The binder covers a mostly helical face of its target, a NusA-like transcription termination signal-binding factor from the TACK group of archaea. The sequence shown may be a single domain of that protein, and the binder is a 75-residue minibinder.

Target: MLRNTKLTADELALISLFESITGVGPVDCILDNDRVTFLIHEKDFPSLLRMAFTFSSAKKKSIGLVLEELSRIMKRKVDIVKFSDNIKRFIINFFSLAKSESVKIISRPDGYKYAIINVNPRRRGAVIGRGGYRAKQGRELTKRYFGLQTIYIR

Starting binder: MSEKELELLKLEKKLREALREKAKNNPEFSSESDVDKILDIVMKKKKQYNDLSEEEVFEVADKLVDWYVEYKRNR

Predicted complex (target, then binder):
């Protein structure tokens, strides 16, 4: 899976730092003013969870504790997203879609490709995110890795 | 040895020298072990990302050293 835009030095430094601390190399990251989101391939999640177990040594063995420490080190909020080579699985993982929610990929004859996701009304705010942030990230990543022009959240 | 492999070896030598120079001015980043850690990380990424220029490699290394110094200072 090839990124169609060049990584900046800041992005690559953060990816490298993440890998040096966790032992897991992210696929990519999205860098915003006060947040960095790392894409971790689903195949590498077991390794990340094992590291989180060792890192905490606490009774509460969670990825959240790793993310808190990374946030302190990187001086910004750190999130992770489970990356999948399958576009439907990626969208399900990215938006944390429930079993009752759905995703459909539509490819037009002219090459225009998009997704429609149907979400429970009570979860719509969480899917879109504060200020539309989550939806914007989802559209950016699916365009970058899967060639989707957009995502309609219904 | 290919031309690409030779180019990487030359870059690795240049980067190691630059990191040693930064170590002279940063007591928090002063051991050869520290230099080796940063060098290994950056060279691994250069091999992964074919389109990184030498200038970009040095920029990434500088940012990692800055993080390492800050992290050590706040331990």
């Amino acid at each position: 899976m090839l990124r169609n835009t060049k990584l900046t030095a800041d992005e690559l430094a953060l990816i490298s730092l993440f890998e040096s601390i966790t032992g897991v190399g992210p696929v990519d990251c999205i860098l915003d003013n006060d947040r960095v989101t790392f894409l971790i391939h689903e195949k590498d999640f077991p390794s990340l969870l094992r590291m989180a177990f060792t890192f905490s040594s606490a009774k509460k063995k969670s990825i959240g504790l790793v993310l808190e420490e990374l946030s302190r080190i990187m001086k910004r909020k750190v999130d992770i997203v489970k990356f999948s080579d399958n576009i439907k699985r990626f969208i399900i993982n990215f938006f944390s879609l429930a079993k009752s929610e759905s995703v459909k990929i539509i490819s037009r004859p002219d090459g225009y490709k998009y997704a429609i996701i149907n979400v429970n009304p009570r979860r719509r705010g969480a899917v879109i995110g504060r200020g539309g942030y989550r939806a914007k990230q989802g559209r950016e990543l699916t365009k970058r890795y899967f060639g989707l022009q957009t995502i309609y959240i219904r | 040895m290919s031309e690409k492999e030779l180019e990487l070896l030359k870059l690795e030598k240049k980067l190691r020298e630059a990191l040693r120079e930064k170590a002279k001015n940063n007591p928090e980043f002063s051991s050869e072990s520290d230099v080796d850690k940063i060098l290994d990380i950056v060279m691994k990424k250069k091999k992964q990302y074919n389109d990184l220029s030498e200038e970009e490699v040095f920029e990434v290394a500088d940012k990692l050293v800055d993080w390492y110094v800050e992290y050590k200072r706040n331990r």

One target helix supplies much of this face, with nonpolar A9, L12, A13 and L17, polar S16 and S20, and acidic D10 and E19. Target K6 and L7 lie in the loop before it, and I73 belongs to another helix. The binder meets this surface with its second and third helices and the loop between them.

All structures and effects on binding described here are computed by a prediction model, not measured in a laboratory. Each design edits the working design, the best so far, which at first is the starting binder.

## Design 1

K45E + D51N + E56K alters three charges. In helix 2, binder K45 lies against target L12 and S16 and forms a salt bridge with E19. Loop residue D51 hydrogen-bonds to the backbone of target K6, while E56 in helix 3 pairs with its charge.

The design scores below the starting binder and is set aside. It has no reliable modelled placement, but both charge reversals could plausibly turn attraction into repulsion.

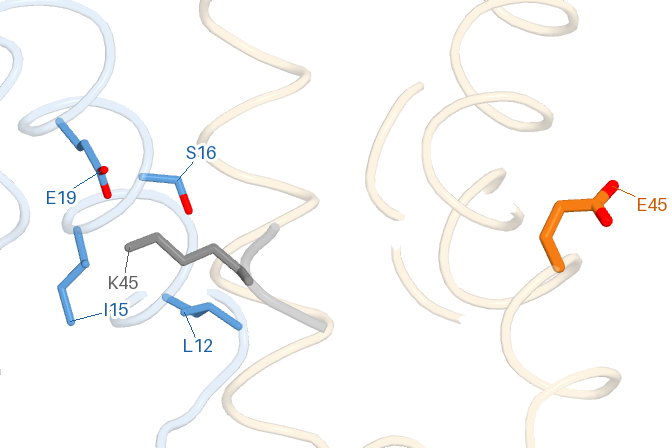
K45E laid onto the earlier design's pose near target L12, I15, S16 and E19, with the old side chain gray, the new one orange and target residues blue. Only one of the repeated predictions is pictured each time, with dashes for its possible hydrogen bonds; the text counts only contacts that most of the models share.

## Design 2

Y71F removes the hydroxyl from a helix 3 tyrosine that rests on target I73.

Predicted affinity is essentially unchanged, and Y71 stays. Phenylalanine makes the same contact, suggesting that the ring does the packing here.

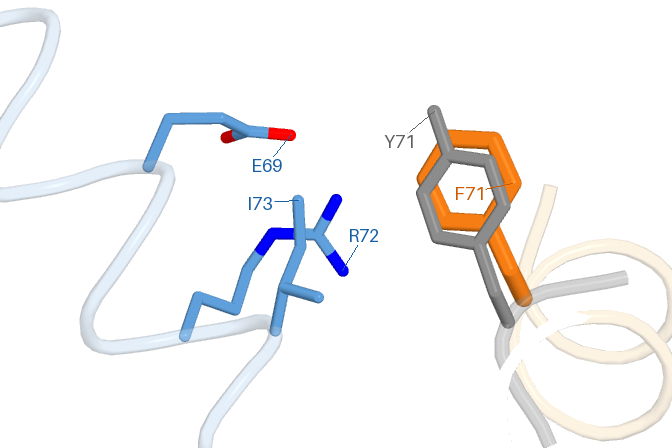
Y71F beside target E69, R72 and I73.

## Design 3

K45Y puts an aromatic ring in place of the lysine that touches target L12 and S16 and pairs with E19.

This edit is predicted to improve binding and enters the working design. Y45 packs against target L12 and I15 and hydrogen-bonds to E19. Tyrosine probably suits this mixed patch because its ring covers nonpolar side chains while its hydroxyl satisfies the acid. Elsewhere, binder K37 gains a hydrogen bond to the backbone of target S20, though E56 loses its salt bridge.

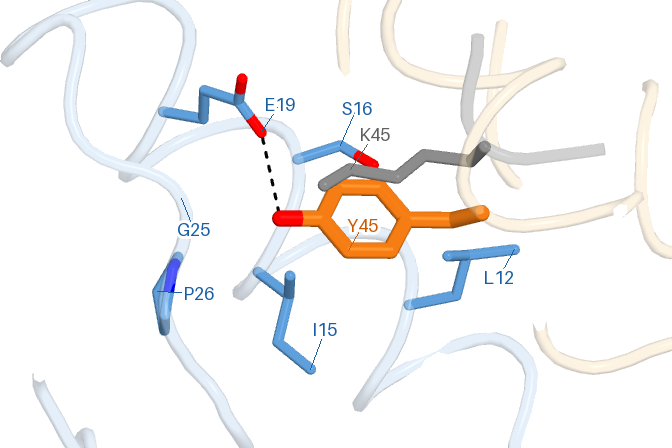
K45Y among target L12, I15, S16, E19, G25 and P26.

## Design 4

In K37R + I41T + Y71F, the first edit replaces the lysine bonded to target S20. Binder I41 lies across target S16, E19 and S20, and Y71 now reaches target I21, F55, E69 and I73.

Predicted affinity decreases, so the edits are dropped. R37 and F71 make no lasting contact, and T41 keeps only target S16. Since Y71F alone was neutral earlier, the helix 2 edits are the likelier cause, although the background has changed.

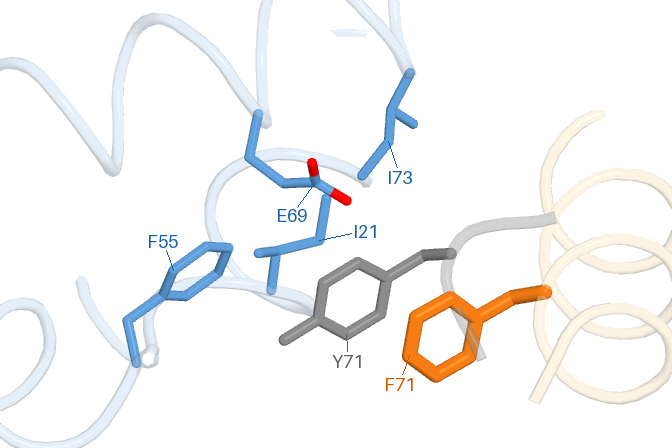
Y71F with target I21, F55, E69 and I73.

## Design 5

W67R + Y68E + R75K edits the binder's C-terminal end. W67 covers target A13, L14, L17 and I73, Y68 touches target S20, and R75 lies against target F55.

The variant scores far below the working design and is discarded. The model cannot place it with confidence. Exchanging two aromatic rings for charges probably removes the cover from a largely hydrophobic patch.

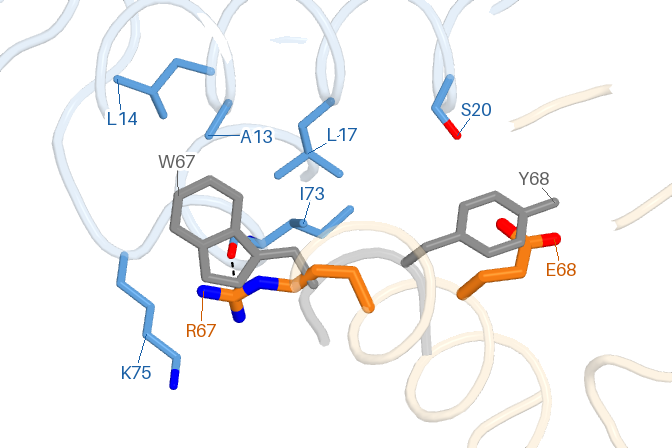
W67R and Y68E with target A13, L14, L17, S20, I73 and K75.

## Design 6

L52F + V60W + R75H introduces three rings. Binder L52 touches target L12, V60 sits over target A9, L12 and A13, and R75 contacts target F55.

The design scores about level with the working design, which is retained. F52 extends to target K6 and L7, W60 adds a hydrogen bond to target S16, and H75 stays on F55. Binder Y45, however, loses target L12, so the added bulk may mainly redistribute the packing.

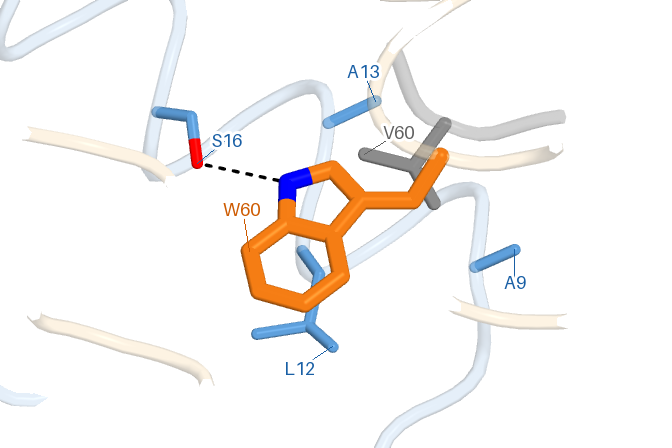
V60W over target A9, L12, A13 and S16.

## Design 7

D36E + Y49F + N74R touches three separate regions. Binder D36 has no lasting target contact. Y49, in the loop, packs against target L7 and hydrogen-bonds to the backbone of V27, while N74 rests on target R72.

Predicted affinity increases, and all three edits are carried forward. F49 moves onto target L12, which binder V42 also reaches, and binder Q48 bonds to the backbone of target R3. E36 makes no steady contact, and R74 brings like charge close to target R72. Better nonpolar packing around L12 may explain the gain, but no edit is tested alone.

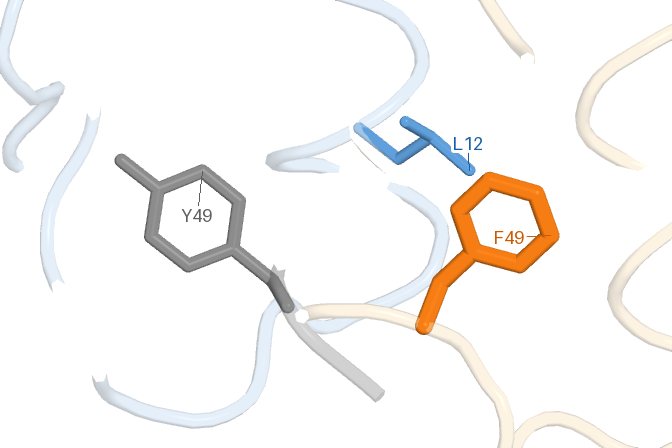
Y49F near target L12, with the old binder laid onto the new pose.

## Design 8

Y45K + E56G + E59Q restores the original lysine and removes two acids. Binder Y45 currently spans target L2, L7, L12 and I15 and bonds to E19, whereas E56 and E59 only graze target A9.

These edits are predicted to impair binding greatly and are not kept. K45 recovers the salt bridge with target E19 but, of the nonpolar residues, retains only L12. G56 and Q59 still just brush A9. The lost ring is a likely cause, in line with design 3, though glycine may also destabilize helix 3.

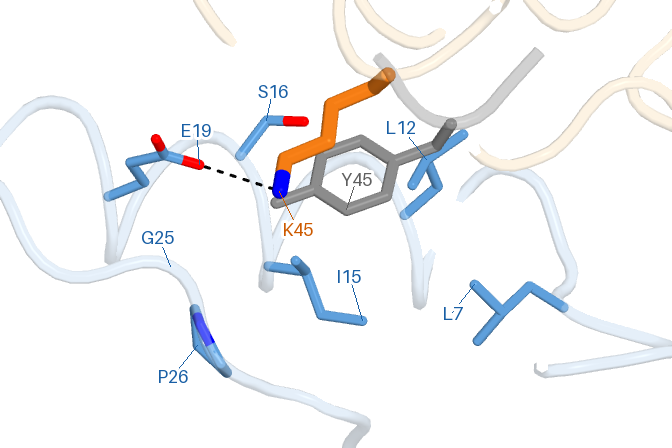
Y45K with target L7, L12, I15, S16, E19, G25 and P26.

## Design 9

Y71V + R74Y + R75H reworks the binder's tip. Y71 packs against target I21 and I73, R74 lies on target R72, and R75 skims target T54.

Predicted affinity decreases sharply, leaving the working design as it is. Neither V71 nor Y74 holds a contact, and H75 only grazes target E69. Valine is probably too short to reach the isoleucines, and relieving the like-charge pairing at position 74 does not rescue the combination.

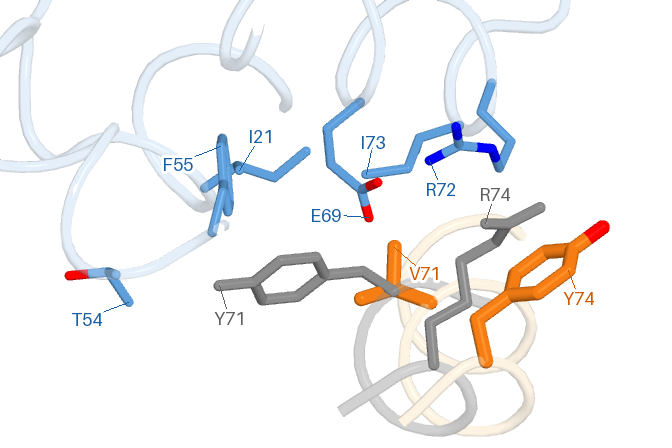
Y71V and R74Y with target I21, T54, F55, E69, R72 and I73.

## Design 10

I41H replaces the helix 2 isoleucine lying across target S16, E19 and S20.

This single edit scores far below the working design and is rejected. No trustworthy complex emerges. Although the target residues here are polar, they seem to favor a branched aliphatic partner, perhaps because it fits against their carbon atoms without burying polar groups of its own.

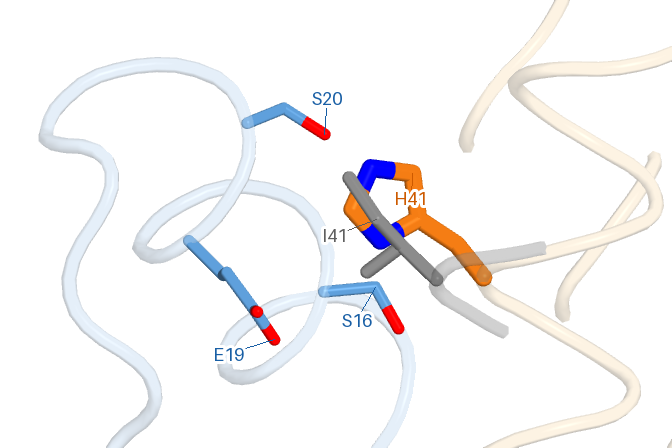
I41H beside target S16, E19 and S20.

## Design 11

A18K places a lysine in binder helix 1, where the alanine has no steady contact with the target.

The edit is predicted to impair binding, and the working design keeps A18. K18 also stays clear of the target. Binder K37 regains target S20, while V42 loses target L12 and Q48 loses its backbone hydrogen bonds. Any effect appears indirect, and the contacts do not clearly explain it.

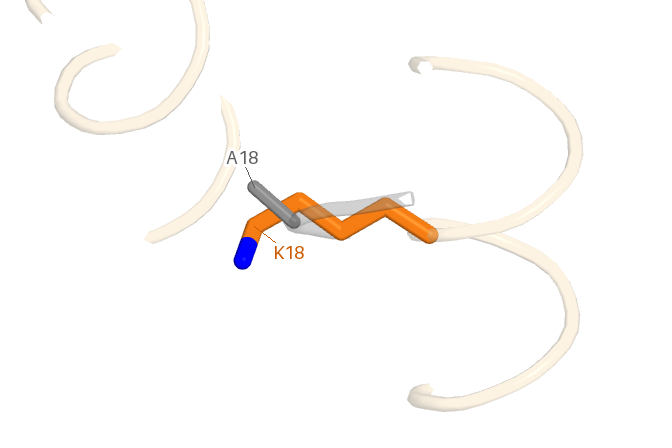
A18K, with no target residue close enough to be drawn.

## Design 12

Y45A + V60L + W67I edits both contacting helices. Binder Y45 covers target L2, L7, L12 and I15 and bonds to E19. V60 sits on target A9, L12 and A13, and W67 on target A13, L14 and L17.

Predicted affinity decreases steeply, and the variant is abandoned. Its position on the target is uncertain. All the new side chains are nonpolar, so hydrophobicity alone seems insufficient without the broad rings at 45 and 67.

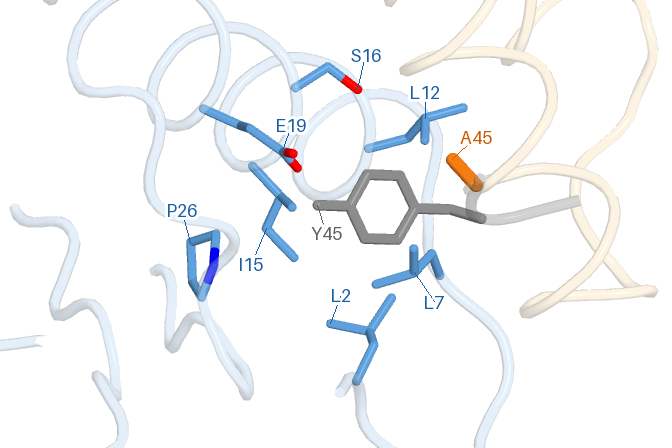
Y45A laid onto the earlier design's pose, near target L2, L7, L12, I15, S16, E19 and P26.

## Design 13

Y45N + Q48R + Y68F replaces the tyrosine that links target L12, I15 and E19, along with two other residues. Binder Q48 touches target L7 and bonds to the backbone at R3 and L7, while Y68 only brushes target L17.

The result scores well below the working design and goes no further. N45 keeps target L12 and bonds to S16, but loses I15 and E19. R48 shifts to the backbone of target P26 and V27, and F68 has no stable contact. The new hydrogen bonds apparently cannot make up for the lost packing.

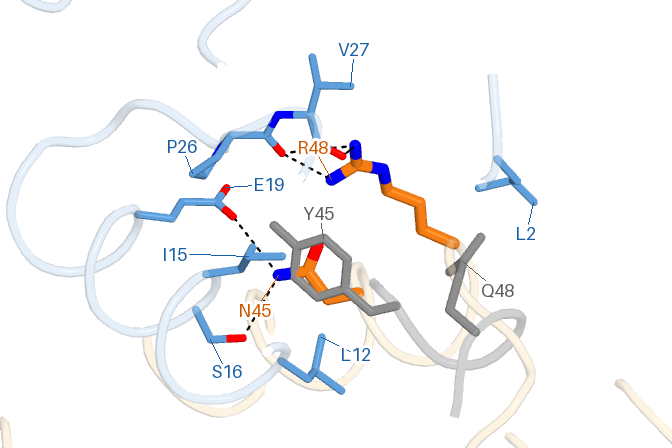
Y45N and Q48R with target L2, L12, I15, S16, E19, P26 and V27.

## Design 14

A18K + S33E + V60A adds two charges and shortens one side chain. Binder A18 and S33 have no steady target contacts, while V60 packs against target A9, L12 and A13.

The combination scores above the working design and replaces it. A60 keeps the same partners, and K18 and E33 make no lasting contact. Binder K37 again bonds to target S20, and Y45 gains target S16 while losing L2. Alanine may let the helices settle closer, yet tryptophan was tolerated here in design 6, so crowding is an incomplete explanation. A18K scored lower alone, which points to the other edits or to their combination with it.

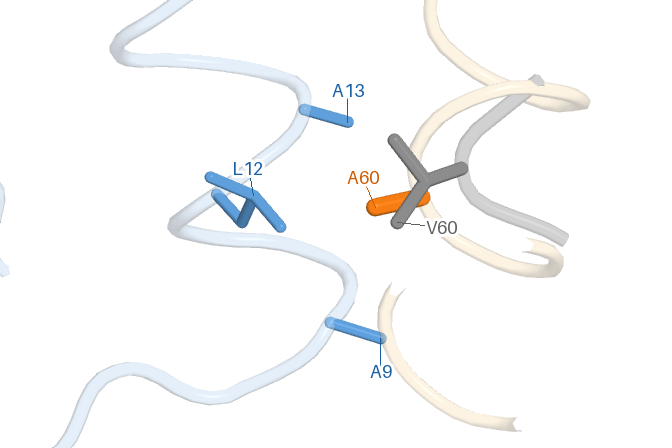
V60A over target A9, L12 and A13.

## Design 15

I41K + E56D + R74N begins with the isoleucine on target S16, E19 and S20. Binder E56 lightly touches target K6 and A9, and R74 sits near the positive charges of target R72 and K75.

A large decrease in predicted affinity rules these edits out. K41 keeps target E19 and S20 but loses S16, and forms no salt bridge despite the nearby acid. D56 and N74 make only glancing contacts, and binder K37 lets go of target S20. Losing the isoleucine is a plausible cause, given design 10.

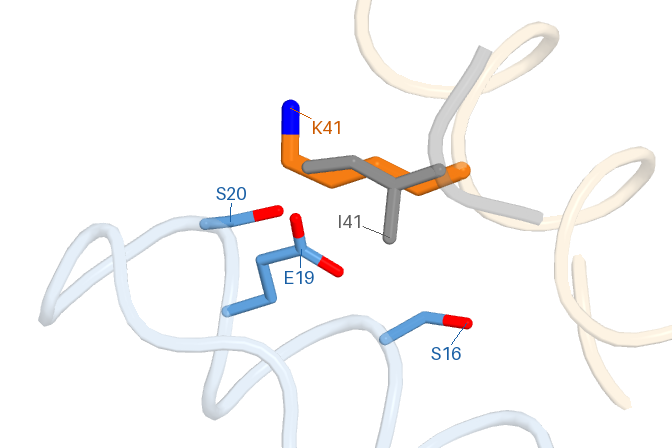
I41K beside target S16, E19 and S20.

## Design 16

Y71E substitutes an acid for the ring that contacts target I21, F55 and I73.

The design scores below the working design, so tyrosine remains. E71 holds on to target I73 alone and approaches the negative charge of target E69. Reduced hydrophobic cover and repulsion probably both contribute.

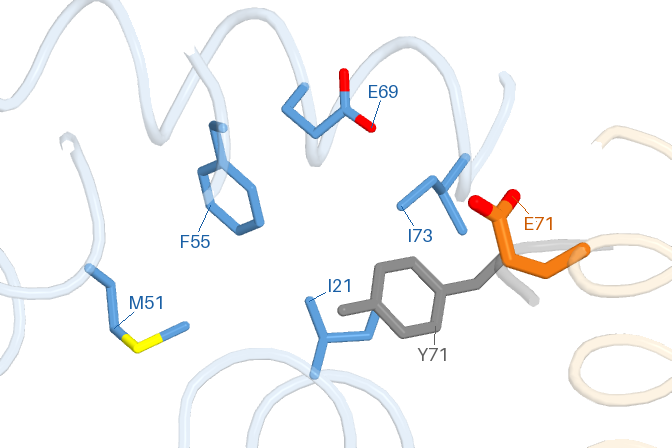
Y71E with target I21, M51, F55, E69 and I73.

## Design 17

K37V + I41E + K46Y lies entirely in helix 2. Binder K37 bonds to the backbone of target S20, I41 covers target S16, E19 and S20, and K46 just reaches target L12.

The set is predicted to impair binding severely and is not adopted. The model finds no dependable binding position. Valine cannot supply the side-chain hydrogen bond, and E41 would put an acid next to target E19, so either could contribute.

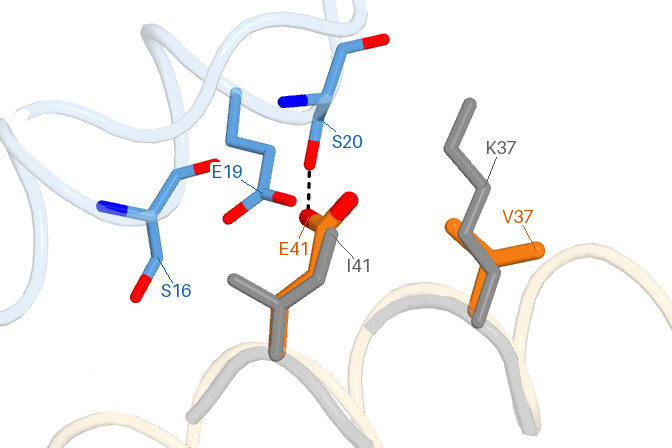
I41E and K37V with target S16, E19 and S20.

## Design 18

K37N + Y45M + Y68N replaces the lysine bonded to target S20 and two tyrosines. Binder Y45 packs against target I15 and S16 and bonds to E19, while Y68 lies on target L17 and S20.

This variant scores far below the working design, which stands. Its placement is unreliable, leaving the cause open. Methionine offers nonpolar bulk but no hydroxyl for target E19, and both asparagines have less reach than the residues they replace.

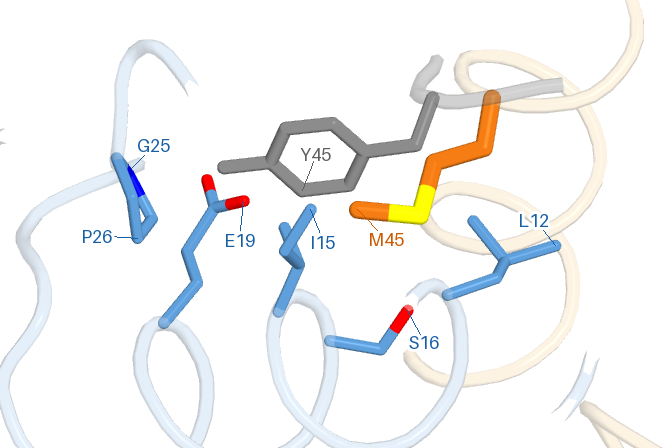
Y45M with target L12, I15, S16, E19, G25 and P26.

## What the target favors

Design 14 is the best overall. It carries A18K + S33E + D36E + K45Y + Y49F + V60A + N74R, scores far above the starting binder and has a confidently predicted interface.

Final binder: MSEKELELLKLEKKLREKLREKAKNNPEFSSEEDVEKILDIVMKYKKQFNDLSEEEVFEAADKLVDWYVEYKRRR

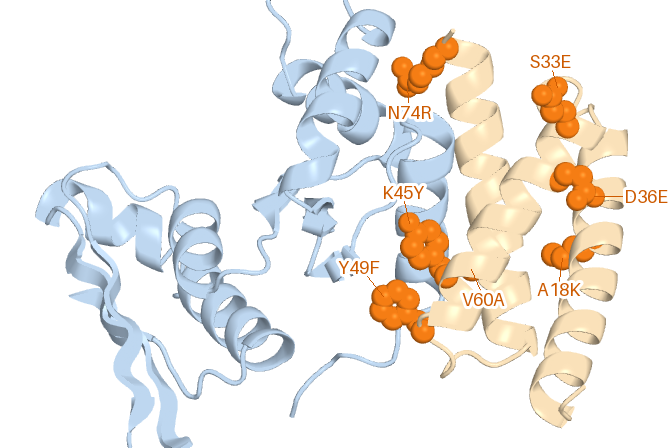
The whole final complex, with the target pale blue, the binder pale orange and side chains that differ from the start shown as orange spheres.

On binder helix 2, the predictions favor isoleucine at 41, across target S16, E19 and S20, and tyrosine at 45, combining packing near target I15 with a hydrogen bond to E19. Edits made singly support both choices. Flanking them, binder K37 bonds to the backbone of target S20 and K44 pairs with target E19. In the binder loop, nonpolar F49 and L52 cover target L7, with L52 also reaching L12.

On helix 3, the predictions favor a hydrophobic stripe. Position 60 faces target A9, L12 and A13 and accepts nonpolar side chains of quite different sizes, with alanine in the best design. Binder L64 and W67 cover target A13 and L17, and Y68 adds contact with L17 and S20. Position 71 suits an aromatic ring against target I21, F55 and I73. At the edge, binder K63 pairs with target D10.

The predictions disfavor polar or charged replacements at 41, an acid at 71, and giving up the rings at 45 and 67, although W67 is only ever changed alongside other residues. Some like-charge neighbors at the rim are tolerated, but in these models added polar bonds do not appear to compensate for lost packing.